A minibinder and its mutants against an integron gene cassette protein

The starting design was a 77-residue minibinder that lay with its strands against those of a bacterial integron gene cassette protein. Every structure and outcome described here is a prediction, with no measured affinity behind it.

Target sequence: MESIFLIIKITNYNYSQYDFHPSYPGDGWELRGSHCGSGTKREFHSAHTTKEEAELELSGLWYAVIKKNADPDDPYSPVCYHEDSGYIILELQKGTEMFKIEY

Starting binder: SLYDDDSMVVKVVLKFGKDGKLYGNVYEVDKNGNSTFLEEKDLNNSMSFDENDDGSVTVTITVDFDGHPLIMTHIVQ

Folding the sequences together gives this model.
């Protein structure tokens, strides 16, 4: 067997986080800071010995979207977050690697 | 000191498990090339994937063997 087929979950995300504090003497909230970012994470899902088995598993996996927004009715809900996820197949050739360990 | 002269050569062979998970079989290799099985490592939480500028993916697999990180790197188009 010369190849291993990996299914990888790819998640793209972005977020905004706000740091609100009660304003004084007013009646409301003061923005003291913000933090935002984005990124991609890649995670192992499964390994298969044939491409056909990997493609069958892939056909049952679904693209997903997750969205959390700041609640406009809740001043303590300072986070907006979005991600989407999908899957790909990577073909990894079977290999052997040698290591020298010194104690 | 007895420990200072000791070293070990190991090899890691990737294999598919029956549960659809990835394992690494670790063998000790002697000077004549003979292999003795030591242990099987679950690699499902030991992989990272980084996309390169040319669109290829670098797969990094880290096997913890007796406190030593054995790092395998494979580039996939």
């Amino acid at each position: 067997m010369e190849s291993i087929f990996l299914i990888i979950k790819i998640t793209n995300y972005n977020y905004s986080q706000y740091d609100f504090h009660p304003s004084y003497p007013g009646d409301g909230w003061e923005l003291r800071g913000s933090h935002c970012g984005s990124g991609t994470k890649r995670e192992f899902h499964s390994a298969h010995t044939t491409k056909e088995e990997a493609e069958l598993e892939l056909s049952g996996l679904w693209y997903a979207v997750i969205k959390k927004n700041a609640d406009p009715d809740d001043p303590y809900s300072p986070v907006c977050y979005h991600e989407d996820s999908g899957y790909i197949i990577l073909e990894l050739q079977k290999g052997t690697e040698m290591f020298k360990i010194e104690y | 000191s007895l420990y200072d002269d000791d070293s070990m050569v190991v090899k890691v062979v990737l294999k598919f498990g029956k549960d659809g998970k990835l394992y690494g079989n670790v063998y000790e290799v002697d000077k004549n090339g003979n292999s003795t099985f030591l242990e099987e490592k679950d690699l499902n939480n030991s992989m990272s994937f980084d996309e390169n500028d040319d669109g290829s993916v670098t797969v990094t697999i880290t096997v913890d063997f007796d406190g030593h990180p054995l790092i395998m790197t494979h580039i996939v188009q």

The binder's first strand paired with the target's C-terminal strand, with backbone hydrogen bonds running from binder D6, M8, V10 and V12 to target Y103, I101, F99 and E97, respectively. Binder F65, H68, L70 and M72 gathered around target F99 and I101, while binder F49 sat among target I8, R42, E43, F44 and L90. Binder F16 and G20 met the stretch from target A47 to T49. Each mutant was made from, and compared with, the best design so far, which I call the template. Mutations always refer to the binder.

The first mutant was D6N/N44S, in two loops where D6 bonded to the backbone of target Y103 and N44 rested on target F44. It came out ahead in the prediction and became the template. Both new residues kept the old contacts, so these offer no explanation, and neither mutation can be credited alone.

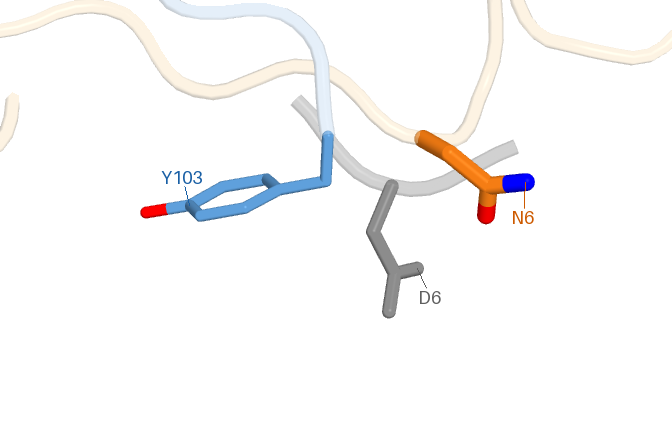
D6N beside target Y103, with the old side chain in gray, the new one in orange and the target in blue. Each close-up shows one of several predicted models, with close polar atoms joined by dashes; only those that persist from model to model count as bonds in the text.

F65Y added a hydroxyl to a fifth-strand ring that lay against target I101. The prediction hardly moved, and the template kept F65. Tyrosine still touched I101, although binder L14 lost a backbone hydrogen bond to target G95. Either aromatic ring apparently served to cover the isoleucine.

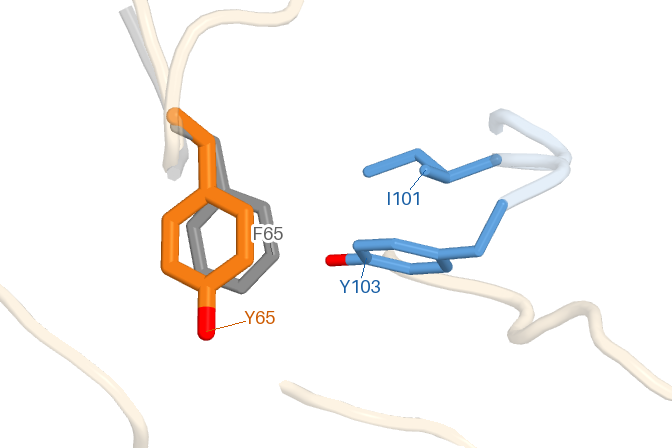
F65Y with target I101 and Y103.

L14Q replaced the first-strand leucine whose backbone bonded to target G95. This was a predicted gain and was carried forward. Glutamine kept that bond, packed against G95 and hydrogen-bonded to its backbone through the side chain. Further away, binder L2 met target Y103, binder N6 added a bond to the Y103 backbone, and binder D5 formed a salt bridge with target K100. An amide may suit the polar edge of a strand better than leucine does, though the distant changes could also have contributed.

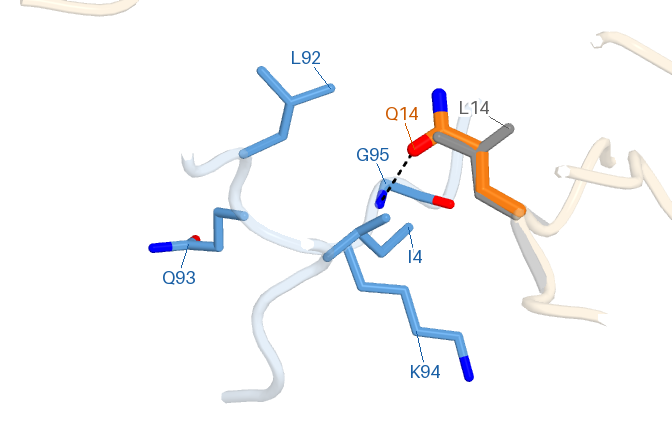
L14Q with target I4 and L92 through G95.

F16A cut back a first-strand ring that rested on target A47, H48 and T49. The predicted effect was positive, and A16 joined the template. Alanine reached the same residues, while binder L22 gained contact with target F44 and A47, and binder D66 with target Y103. Binder Q14 lost its contacts with target G95, so those were evidently dispensable here. My reading is that the ring was too bulky, and that removing it let the neighboring strand settle against the target.

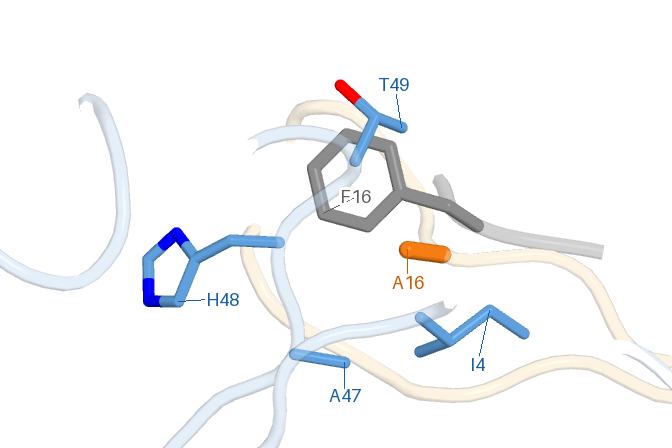
F16A with target I4, A47, H48 and T49.

L2G/A16K removed the loop leucine touching target Y103 and put lysine where alanine met target A47, H48 and T49. The pair came out behind in the prediction and was dropped. G2 made no lasting contact, while K16 kept alanine's partners. The backbone bond from binder Q14 to target G95 returned, but binder D5, L22 and F49 parted from target K100, F44 and L6, respectively. Renewed bulk at position 16 is a plausible cause, but it cannot be separated from the loss of leucine.

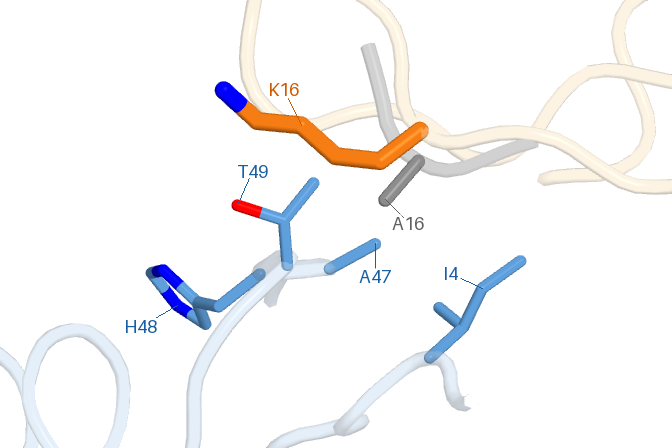
A16K with target I4, A47, H48 and T49.

V9Y enlarged a first-strand residue that only grazed target M98 and F99. It was predicted to be tolerated, with no advantage, so V9 stayed. Tyrosine lay against target M98 and K100, and binder H74 bonded to the backbone of target Q93. However, binder V12 lost its packing with target F99, as did binder M72 with target E97, and the changes may have cancelled.

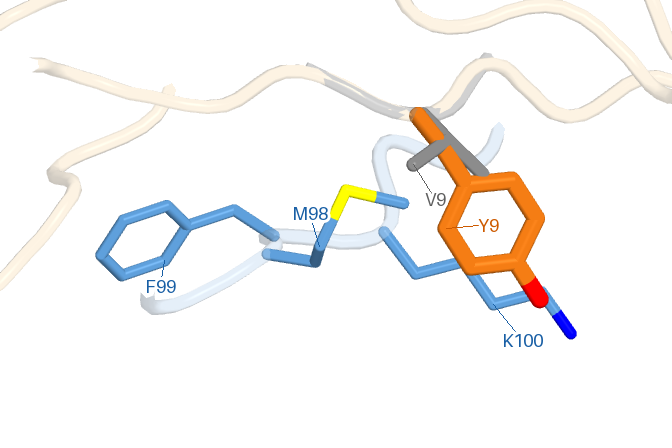
V9Y with target M98, F99 and K100.

K11F/L22K changed a first-strand lysine lying on target T96 and M98, along with the second-strand leucine contacting target I4, F44 and A47. The predicted loss was large, and the template stood. The mutant could not be placed reliably on the target, leaving no contacts to interpret. Burying a charge in the leucine's hydrophobic patch would probably be costly, but K11F may share the blame.

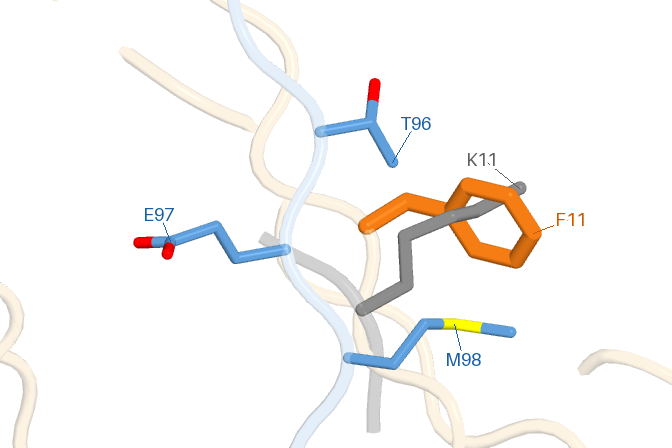
K11F with target T96, E97 and M98, the mutant laid onto the template's pose.

S7N altered the start of the first strand, where serine touched target K100 and E102. The predicted effect was neutral, and serine was retained. Asparagine had the same neighbors, suggesting that either small polar residue fits beside these charges. Binder H74 gained a bond to the target Q93 backbone, while binder L2 and V12 lost packing and binder D5 lost its salt bridge.

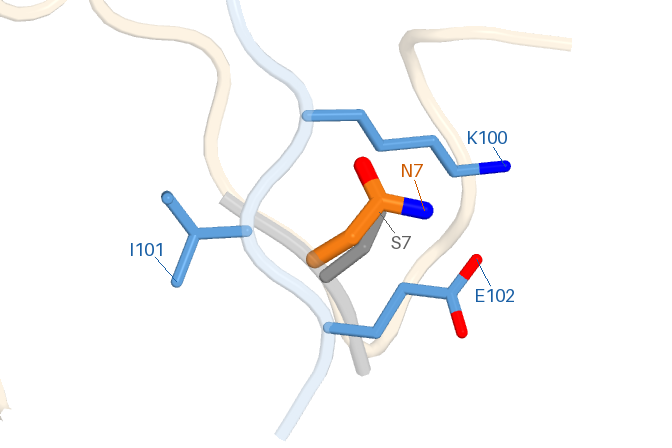
S7N with target K100, I101 and E102.

K11R kept the positive charge of the lysine lying over target T96 and M98. It came out level in the prediction and was not adopted. Arginine touched only M98, while binder V13 took up T96 and binder Q14 regained its bonds to target G95. This looks like an even redistribution of contacts along the strand.

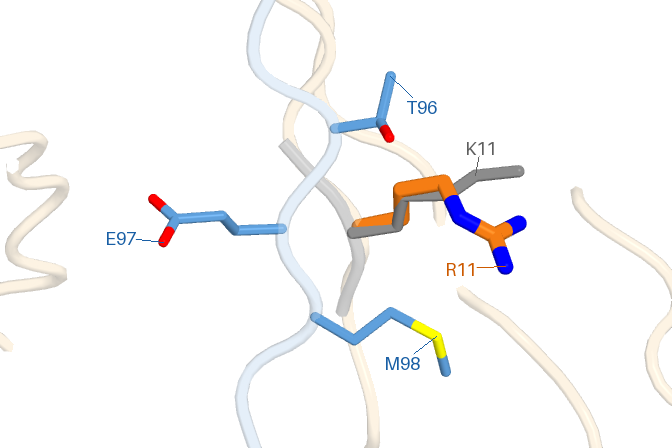
K11R with target T96, E97 and M98.

A16M put a long, uncharged side chain in place of the alanine facing target A47, H48 and T49. The result was a predicted loss, so alanine remained. Methionine kept those partners and also reached target I4, and binder V13 and Q14 regained target T96 and G95. Yet binder L22 came away from target F44 and A47, the contacts it had gained with F16A. Taken with phenylalanine and, less cleanly, lysine, this suggests that a large residue at position 16 interferes with its neighbors' packing.

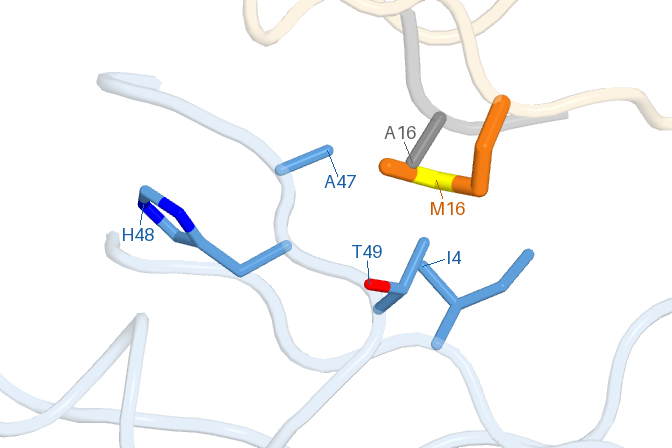
A16M with target I4, A47, H48 and T49.

E51G removed the fourth-strand glutamate that formed a salt bridge with target R42. It was expected neither to help nor to hurt, and the template was unchanged. Glycine scarcely reached R42, and binder L22 lost contact with target F44. The bridge may have been worth little, as is common when water competes for surface charges.

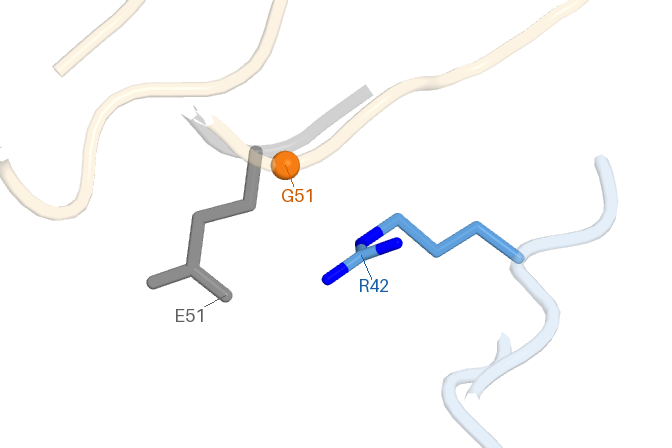
E51G with target R42.

N6Q/F65P lengthened the loop residue bonded to the target Y103 backbone and replaced the ring on target I101 with proline. The combination was predicted to be damaging and was set aside. Q6 kept the backbone bond, but P65 had no stable contact. Binder L2 shifted from target Y103 to K100, binder D5 lost its salt bridge, and binder A16 left target T49. I suspect the proline, which lacks an amide hydrogen and fits strands poorly, although neither mutation was tested alone.

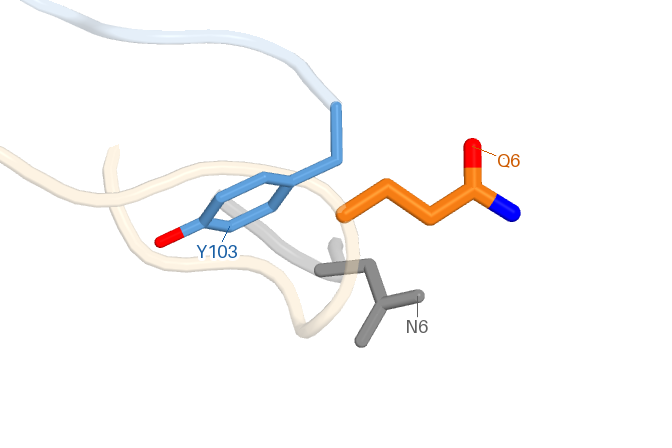
N6Q with target Y103.

D5A took away the loop carboxylate paired with target K100. There was no clear predicted gain or loss, and D5 stayed. Alanine did not engage the target. Binder L2, V12 and F49 lost packing with target Y103, F99 and L6, respectively, while binder H74 bonded to the target Q93 backbone. This salt bridge, too, seemed to contribute little.

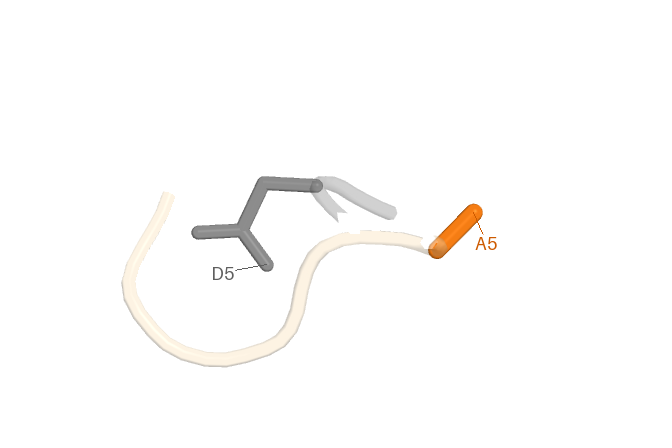
D5A, with the old binder laid onto the new pose and no target residue near enough to draw.

M47W introduced a broad, rigid ring where a fourth-strand methionine leaned on target F44. It came out far behind in the prediction and was discarded. Tryptophan still touched F44, but nearby binder F49 lost target L6, E43 and F44. Residues two apart on a strand point the same way, so the indole probably crowded F49 out of part of its site.

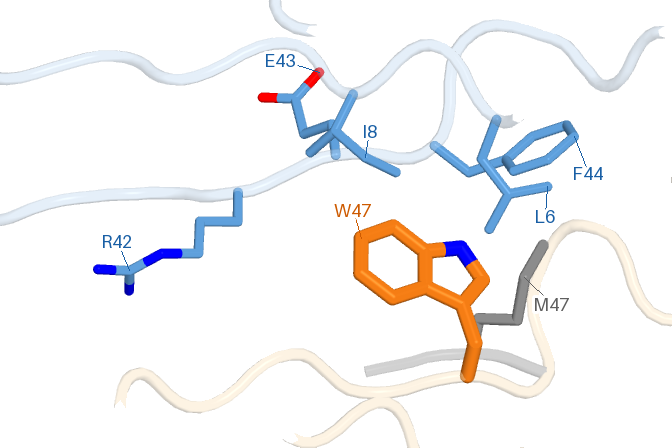
M47W with target L6, I8, R42, E43 and F44.

G20N gave a side chain to the second-strand glycine whose backbone bonded to target A47. The predicted outcome was about the same, and glycine was kept. Asparagine preserved that bond, added hydrogen bonds to the A47 backbone and to target H48 and E53, and rested against H48, while binder A16 lost target T49. The new bonds may only have repaid the cost of stripping water from these polar groups.

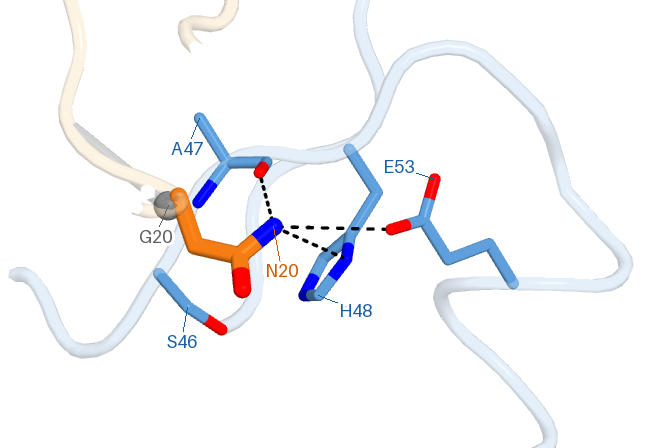
G20N with target S46, A47, H48 and E53.

S1G trimmed the N-terminal serine, which had no persistent contact with the target. It made no appreciable difference to the prediction and was not taken up. Glycine was equally unengaged, and binder L2 slipped off target Y103, consistent with a loose terminus that contributes little.

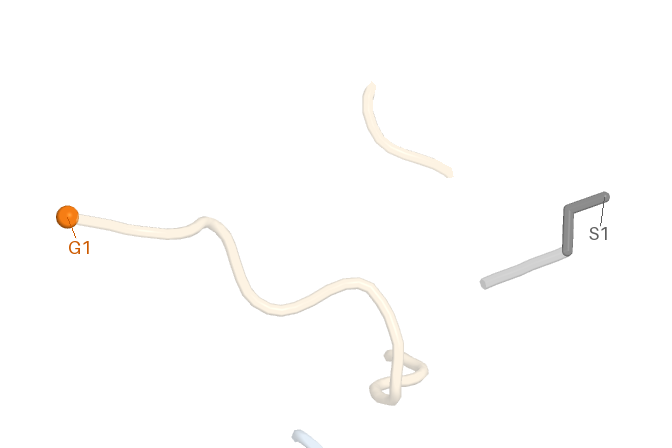
S1G, with the old binder laid onto the new pose and no target residue within drawing range.

The best design overall was D6N/L14Q/F16A/N44S, which came out far ahead of the start in the prediction and had a confidently modelled interface.

Final binder: SLYDDNSMVVKVVQKAGKDGKLYGNVYEVDKNGNSTFLEEKDLSNSMSFDENDDGSVTVTITVDFDGHPLIMTHIVQ

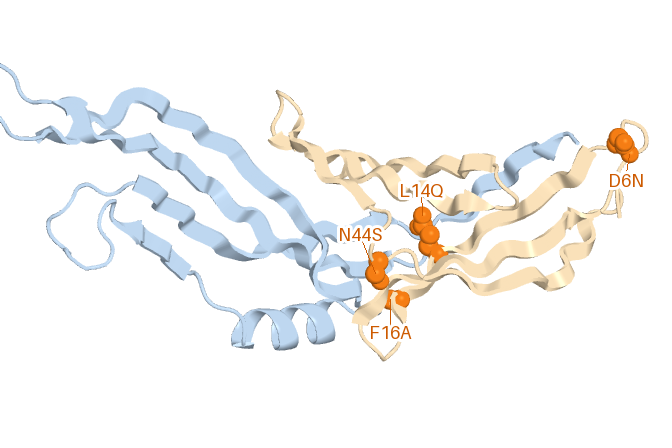
The final complex, with the target in pale blue, the binder in pale orange and the side chains changed by D6N/L14Q/F16A/N44S as orange spheres.

For this target, the predictions favor a binder that pairs its backbone at positions 6, 8, 10 and 12 with the target's C-terminal strand and covers the hydrophobic surfaces nearby. Target F99 and I101 are covered by binder V10 and L70, with an aromatic ring at binder position 65 also on I101. Around target F44, the favored arrangement is leucine at binder position 22, a flexible methionine at 47 and phenylalanine at 49, with room to reach target L6, I8 and L90. Alanine is preferred at binder position 16 and glutamine over leucine at 14, while binder N6 and S44 are supported only as a pair.

The predictions argue against added bulk at binder positions 16 and 47. On the weaker evidence of double mutants, they also discourage a charge at 22 and proline at 65. The salt bridges to target R42 and K100 could each be spared, and extra hydrogen bonds near target H48 brought no predicted benefit. Side chains that leave room for their neighbors to pack are expected to serve better here than those that simply touch more of the target.